Variants of a minibinder designed against carbon monoxide dehydrogenase

The target was carbon monoxide dehydrogenase from Chloroflexota.

Target sequence: MKISGDYVFDAPRETVWRVLRDPDVLASALPGTQRLERVDENVYQGEMKVRIGPVGGKFGGKITLSDEVPPERYTMTVEGEGSTGFLKGVGNITLEALDDGRTRMVYAGEVQIGGRVASVGQRLFDSVSRSIIRQGLDKINQALQDEGE

Starting binder sequence: SNGKLVSLREVVKEVDDFMEEEFEEKLKKVKGNPKAYRITKGLLEYSRKVMKDLYKVAEEFEEERYDSEDREALIMVLVGLIMIGLIIAARFLA

A model of the two together, with the target as the first chain:
């Protein structure tokens, strides 16, 4: 499945660049999350332990940052795997400084969901991911206005 | 693996119940800390918006039925996606 779009942040490009790459955000608040650990210059690995009432399990993950040209662009690869399915996402993020001091983000990505539920998971992923992305970018933009105007 | 089948709505309800229970427990733990309480409540509200979308999607899959292995896989995918969103939201509610 492919995801693409653009978003305008009310902050300078250098400020947006710093916030979008902060790996500590990935681990700080989740139930069951053990840690996100840097294992190479641009490679982070983590393990999430999730307990849902009648169901428990582990979700292993890896985040790789590549093709970085600070403060302009990078590629993020996210890999996740459980006992009955997997998720692999690759996203390209580009930041453009606008004439008025704002930043335009252009993003394009591809996500694969596999295993027993791929077709159902893909339609669910499409609906949920669009909501998650928009709501997340809105919150990032709000934080940027508070922090680094 | 057992012989019983579940609907997508039943799976979504299980995830919804888990998220509500987890946030209820966390709100109790942080009620003496106003900043932590506000952040936790904001994350609960974010989770509720996502779950509302999932219930709408489940209506499109009303006739689908899933065995226990598929149920587990669905739960893991849904929780994984929601947790990614919660990490992002938590950073910016602080």
């Amino acid at each position: 499945m492919k995801i693409s779009g653009d978003y305008v942040f009310d902050a300078p490009r250098e400020t947006v660049w710093r916030v979008l790459r902060d790996p500590d955000v990935l681990a700080s608040a989740l139930p069951g999350t053990q840690r996100l650990e840097r294992v190479d210059e641009n490679v982070y690995q983590g393990e999430m332990k999730v307990r849902i009432g009648p169901v428990g399990g582990k979700f292993g993950g890896k985040i790789t940052l590549s093709d970085e040209v600070p403060p302009e662009r990078y590629t993020m690869t996210v890999e996740g795997e459980g006992s009955t399915g997997f998720l692999k996402g690759v996203g390209n993020i580009t930041l453009e400084a606008l004439d008025d001091g704002r930043t335009r983000m252009v993003y394009a990505g591809e996500v694969q969901i596999g295993g027993r539920v791929a077709s159902v998971g893909q339609r669910l992923f499409d609906s949920v991911s669009r909501s998650i992305i928009r709501q997340g970018l809105d919150k990032i933009n709000q934080a940027l206005q508070d922090e680094g105007e | 693996s057992n012989g019983k089948l579940v609907s997508l709505r039943e799976v979504v309800k299980e995830v919804d119940d888990f998220m509500e229970e987890e946030f209820e427990e966390k709100l109790k733990k942080v009620k003496g800390n106003p900043k932590a309480y506000r952040i936790t409540k904001g994350l609960l509200e974010y989770s509720r918006k996502v779950m509302k979308d999932l219930y709408k999607v489940a209506e499109e899959f009303e006739e689908e039925r899933y065995d226990s292995e598929d149920r587990e896989a669905l739960i893991m995918v849904l929780v994984g996606l929601i947790m990614i969103g919660l990490i992002i939201a938590a950073r910016f509610l602080a």

All structures and effects on binding were computed rather than measured, with each outcome reflecting how a structure prediction model judged the interface.

The first variant changed binder glutamate 22 to glutamine and methionine 83 to alanine, and predicted affinity stayed about the same. Gln22 kept the contact with target Pro31 and added a hydrogen bond to the backbone of neighboring Gly32. Ala83 lay against target Met48, whereas the methionine had touched Leu30 and Pro31. A gain may have offset a loss, and the starting design was retained.

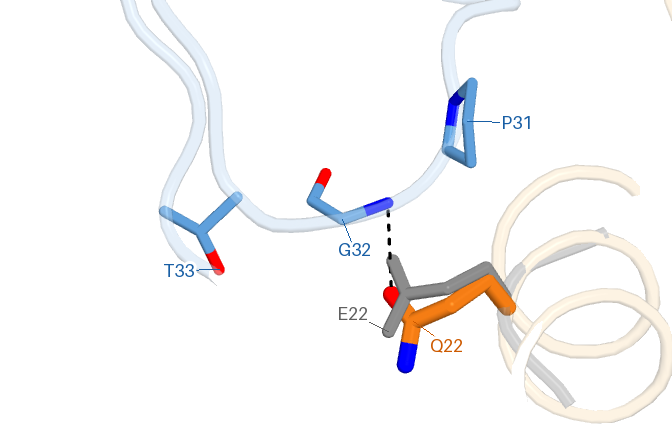
Binder glutamate 22 to glutamine, overlaid near target Pro31, Gly32 and Thr33, with the old side chain gray, the new one orange and target residues blue. In every panel, a dashed line is a polar contact in that particular model; only those that persist from model to model count as bonds in the text.

Changing binder tyrosine 66 to isoleucine left predicted affinity essentially unchanged. This loop tyrosine had only grazed target Val120, and the isoleucine made no lasting contact, so there was probably little to lose. The change was not kept.

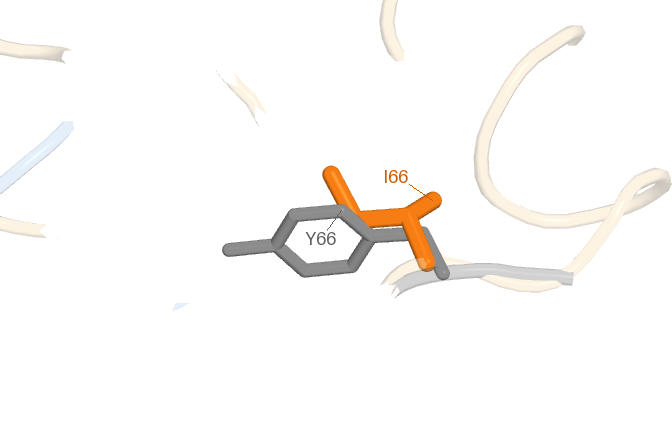
Overlay of binder tyrosine 66 to isoleucine, with no target residue near enough to be drawn.

Binder isoleucine 39 to valine, together with valine 77 to leucine, was predicted to improve binding. In helix 2, Val39 met target Leu26 and Ala29, where isoleucine had found no consistent partner. In helix 3, Val77 had only brushed target Ile113, while the longer leucine rested on Val117 and Gly121. Better nonpolar packing at either site could explain the gain, and both changes were carried forward.

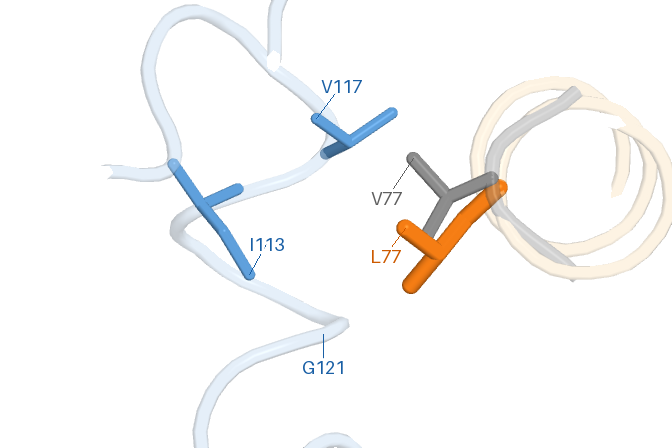
Binder valine 77 to leucine, beside target Ile113, Val117 and Gly121.

With binder tyrosine 46 changed to phenylalanine and lysine 49 to arginine, predicted affinity fell sharply below that of the best design so far. Tyr46, in helix 2, had formed a hydrogen bond to the backbone of target Ile132. Phenylalanine, which lacks the hydroxyl, lost this bond and the contacts with target Gly136 and Lys139. Arg49 touched target Gln135 as lysine had, making the missing hydroxyl the likelier cause, although it was not tested alone.

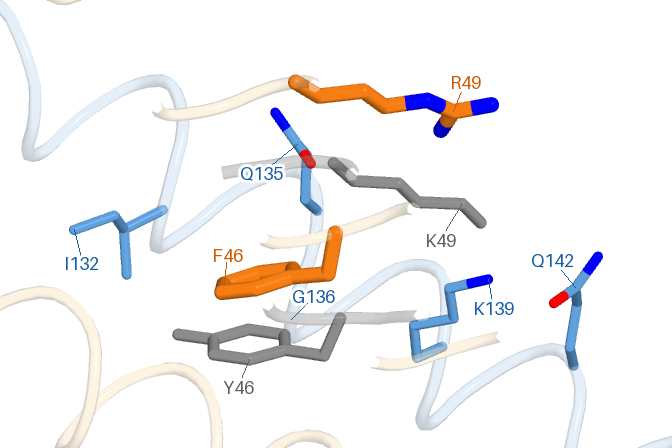
Binder tyrosine 46 to phenylalanine and lysine 49 to arginine, with target Ile132, Gln135, Gly136 and Lys139.

A variant changing binder valine 57 to histidine and alanine 73 to threonine was predicted to bind more weakly. His57 in helix 2 still touched target Ser127, and Thr73 in helix 3 still touched target Arg116 and Val117. Both replacements were larger and more polar, but the contacts did not explain the decline.

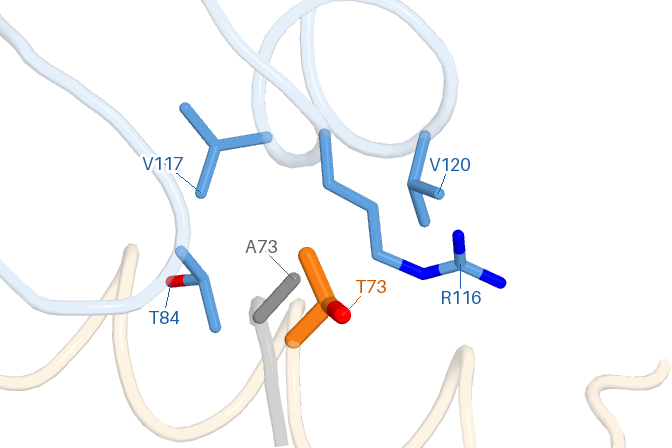
Binder alanine 73 to threonine, among target Thr84, Arg116, Val117 and Val120.

On its own, binder leucine 78 to valine was predicted to impair binding. Leucine had extended from helix 3 to target Val128, whereas valine made only glancing contact with target Leu124. The shorter side chain apparently could not span the distance to this nonpolar face of the target helix.

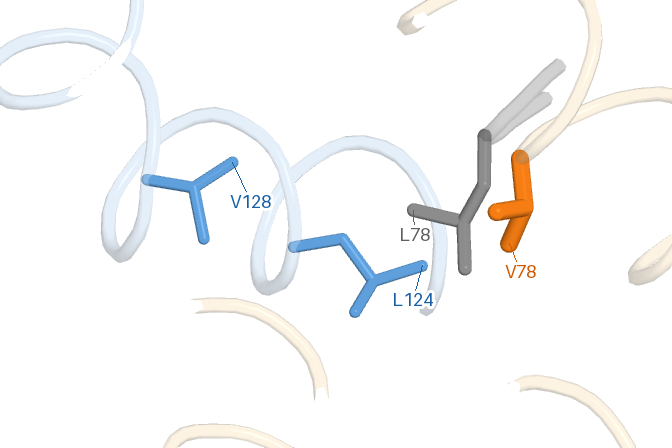
Binder leucine 78 to valine, facing target Leu124 and Val128.

When binder leucine 81 was changed to isoleucine and methionine 83 to histidine, both in helix 3, predicted affinity fell. Ile81 stayed on target Phe125 but exchanged Val128 for Ile132, and binder Leu78 also lost its hold on Val128. His83 remained against target Met48 and gained a hydrogen bond to target Gln34. The new bond may have been too little to repay the disturbed nonpolar packing.

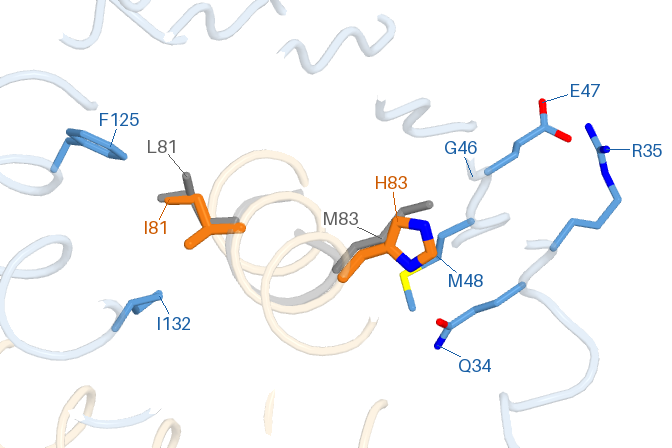
Binder leucine 81 to isoleucine and methionine 83 to histidine, with target Gln34, Met48, Phe125 and Ile132.

Changing binder alanine 36 to arginine and isoleucine 84 to valine lowered predicted affinity. Arg36 in helix 2 reached target Leu26, where alanine had made no regular contact, and Val84 in helix 3 settled against target Val78, which isoleucine had only skimmed. These added contacts did not account for the result, though elsewhere binder Tyr46 parted from target Lys139.

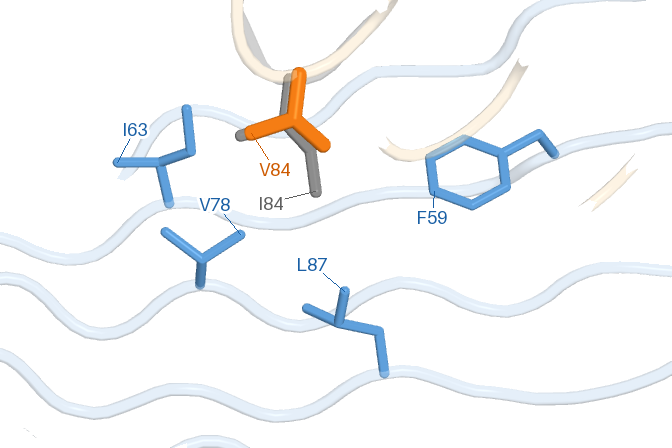
Binder isoleucine 84 to valine, near target Phe59, Ile63, Val78 and Leu87.

Binder glycine 85 to leucine and arginine 91 to tryptophan, both in helix 3, were together predicted to impair binding. Leu85 firmed up a marginal contact with target Ile132. Trp91 spread over a largely nonpolar target patch including Leu26, Tyr44 and Ile63, but gave up the arginine's hydrogen bond to the backbone of target Leu20. That bond may have mattered more than the extra packing, or the added bulk may have unsettled neighboring contacts.

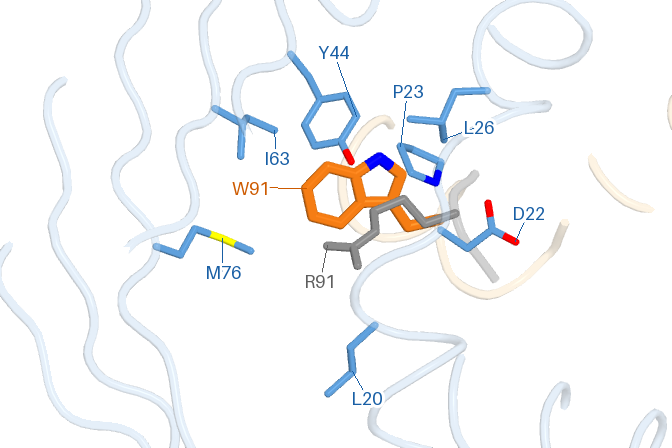
Binder arginine 91 to tryptophan, with target residues including Leu20, Leu26, Tyr44 and Ile63.

The variant with binder leucine 43 changed to isoleucine and alanine 73 to proline was predicted to bind more weakly. Ile43 in helix 2 nearly lost contact with target Ala29, and Pro73 kept target Arg116 but not Val117. The hydrogen bond from binder Tyr46 also disappeared. Proline lacks a backbone amide hydrogen and may have distorted the early part of helix 3, although either change could have been responsible.

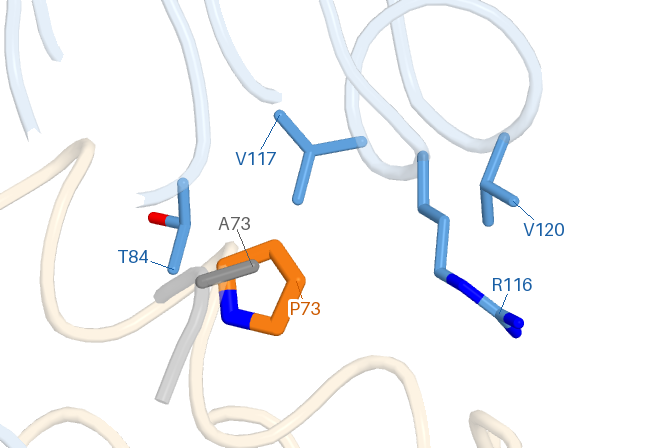
Binder alanine 73 to proline, beside target Thr84, Arg116, Val117 and Val120.

After binder threonine 40 was changed to methionine and glycine 80 to phenylalanine, predicted affinity fell. Position 40 in helix 2 scarcely reached target Ala29 with either side chain. In helix 3, the glycine had been in faint contact with target Phe59, and the new ring lay on the target's own Gly80 and Leu87. Binder Arg91 meanwhile lost target Val25. The ring may have crowded a close approach, but the contacts gave no clear explanation.

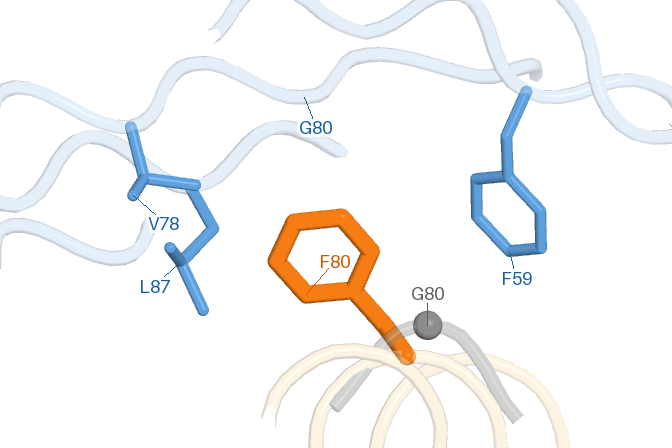
Binder glycine 80 to phenylalanine, opposite target Phe59, Val78, Gly80 and Leu87.

Binder tyrosine 46 to tryptophan, combined with arginine 91 to tyrosine, was predicted to impair binding severely. Trp46 covered the same stretch of target helix as tyrosine but made no hydrogen bond to its Ile132. Tyr91 lost the bond to target Leu20 and only grazed target Asp24 and Leu26. As with earlier variants at these positions, the result suggested that aromatic bulk was a poor substitute for bonds to the target backbone.

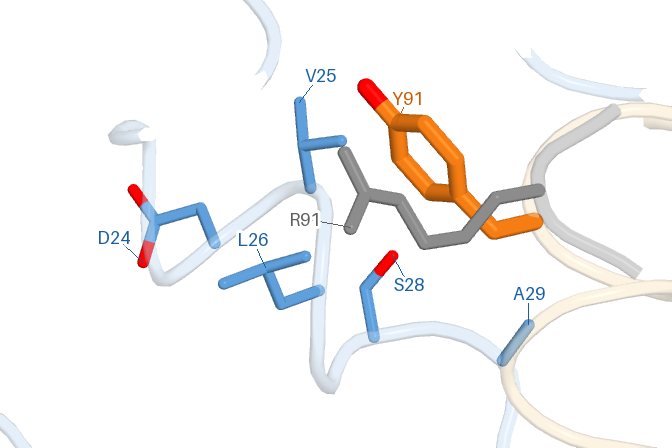
Overlay of binder arginine 91 to tyrosine, near target Asp24, Val25 and Leu26.

Changing binder leucine 43 to valine and valine 50 to asparagine reduced predicted affinity. Val43 still touched target Ala29, while Asn50 kept target Gln135 but lost Ile132. Nearby on helix 2, binder Tyr46 lost its hydrogen bond, and binder Glu45 its salt bridge to target Lys139. A polar amide facing a nonpolar target side chain may have loosened this whole segment.

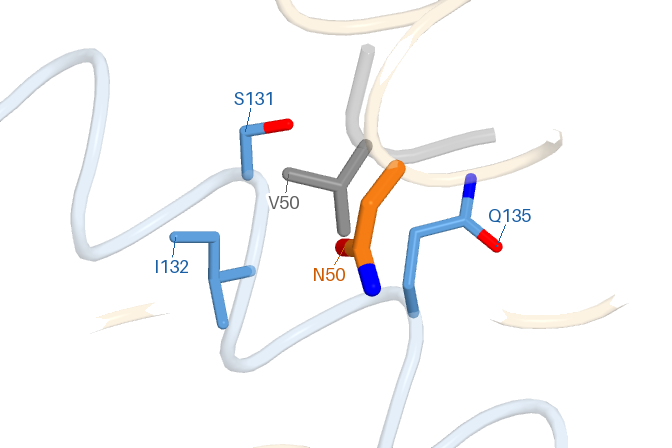
Binder valine 50 to asparagine, alongside target Ser131, Ile132 and Gln135.

With the single change of binder valine 57 to isoleucine, predicted affinity rose. Isoleucine preserved the contact with target Ser127 and also reached Val128 on the same helix. Its extra carbon probably extended the nonpolar packing in a way that the histidine tried earlier had not. This variant, which also carried Val39 and Leu77, became the best design so far.

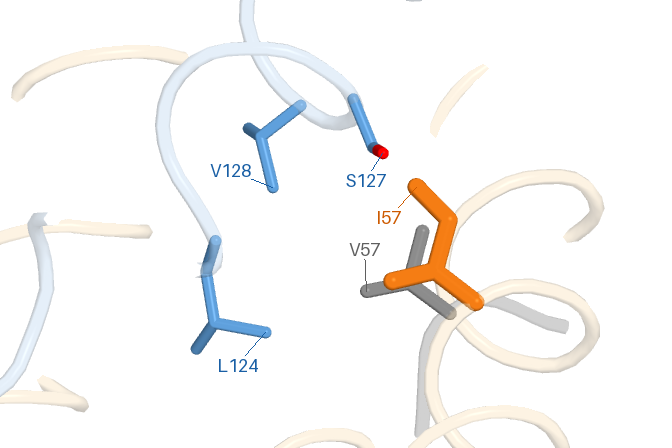
Binder valine 57 to isoleucine, with target Leu124, Ser127 and Val128.

A variant changing binder isoleucine 87 to phenylalanine and phenylalanine 92 to isoleucine was predicted to bind more tightly. Toward the end of helix 3, Phe87 retained target Leu36 and Ile63 and added Val25 and Tyr44, apparently filling a hydrophobic pocket more completely. Ile92 kept target Val19 and Ile140 but lost Leu20, and binder Arg91 gained a hydrogen bond to the backbone of target Asp22. Both changes were carried forward, with their separate contributions unresolved.

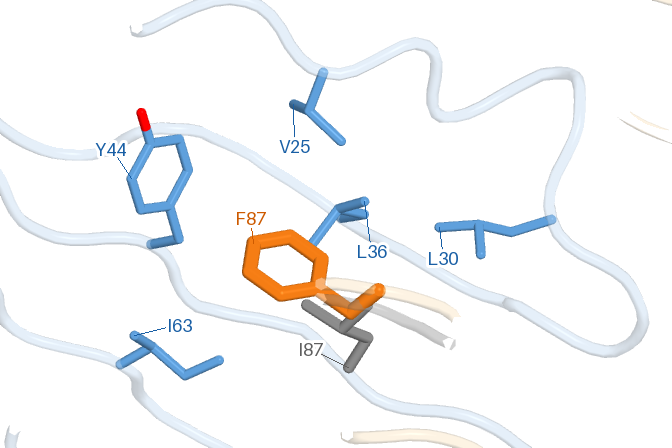
Binder isoleucine 87 to phenylalanine, among target Val25, Leu30, Leu36, Tyr44 and Ile63.

When binder alanine 36 was changed to isoleucine and phenylalanine 87 to glutamate, predicted affinity fell far below that of the best design so far. Ile36 rested on target Ala29, which alanine had merely brushed. Glu87 stayed against target Leu36 and Ile63 but lost Val25 and Tyr44. Burying a carboxylate among nonpolar side chains is generally costly and was the more plausible cause.

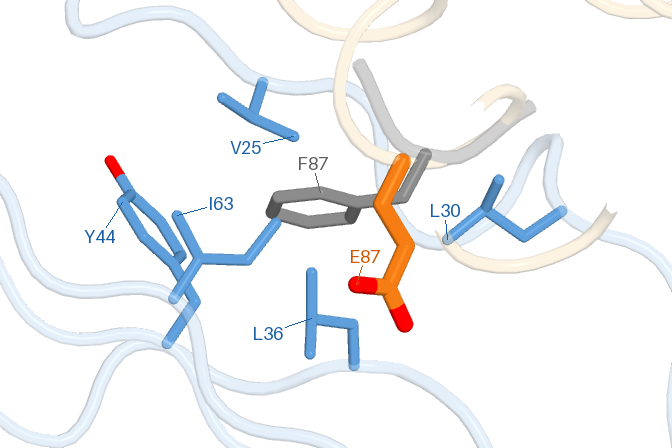
Binder phenylalanine 87 to glutamate, among target Val25, Leu30, Leu36, Tyr44 and Ile63.

Binder aspartate 53 to glutamate, paired with isoleucine 92 to phenylalanine, was predicted to impair binding greatly. Asp53 in helix 2 had formed hydrogen bonds to target Ser131 and Gln135; the longer glutamate still touched Ser131 but made neither bond. Phe92 kept target Ile140 and lost Val19. Because earlier best designs had tolerated Phe92, the lost bonds seemed the likelier explanation, though the changes were not separated.

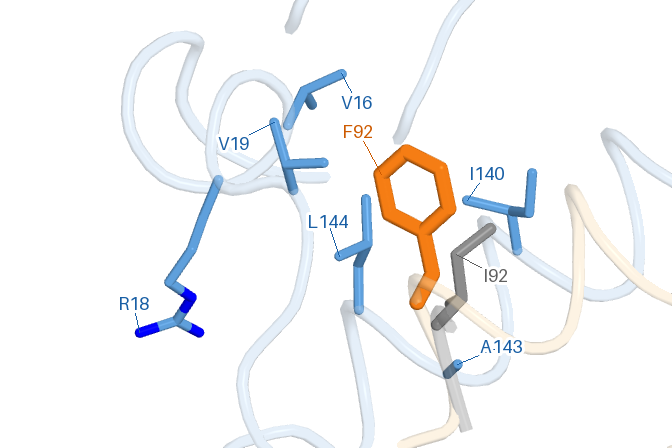
Binder isoleucine 92 to phenylalanine, near target Val19, Ile140, Ala143 and Leu144.

The best design overall combined isoleucine 39 to valine, valine 57 to isoleucine, valine 77 to leucine, isoleucine 87 to phenylalanine and phenylalanine 92 to isoleucine. It was predicted to bind far more tightly than the starting design, and its interface was modelled with confidence.

Final binder sequence: SNGKLVSLREVVKEVDDFMEEEFEEKLKKVKGNPKAYRVTKGLLEYSRKVMKDLYKIAEEFEEERYDSEDREALIMLLVGLIMIGLFIAARILA

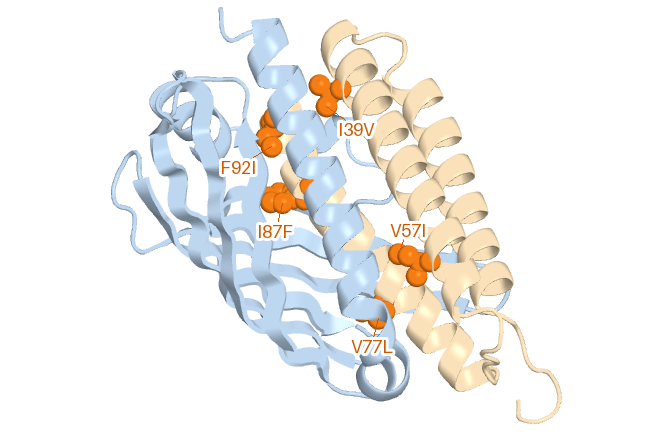
The final complex, with the target pale blue, the binder pale orange and side chains that differ from the start shown as orange spheres.

Taken together, the predictions favored a binder whose helices 2 and 3 presented closely fitted nonpolar side chains. These included binder Leu77 against target Val117 and Gly121, binder Ile57, Leu78 and Leu81 around target Val128, and binder Val50 against target Ile132. The favored set also placed binder Phe87 in the pocket lined by target Val25, Leu36, Tyr44 and Ile63, with medium-sized aliphatic residues at binder positions 39, 43 and 92.

Around this core, the predictions favored polar groups of the appropriate reach: binder Tyr46 and Arg91 bonding to the target backbone, and binder Asp53 bonding to target Ser131 and Gln135. Acidic binder residues also paired with target Arg116, Arg123 and Lys139. The predictions disfavored shortening binder Leu78 and, on the less certain evidence of paired changes, trading those hydrogen bonds for bulk, placing charge at binder position 87 or polarity at 50, and replacing the binder's small Ala73, Gly80 or Gly85 with larger residues.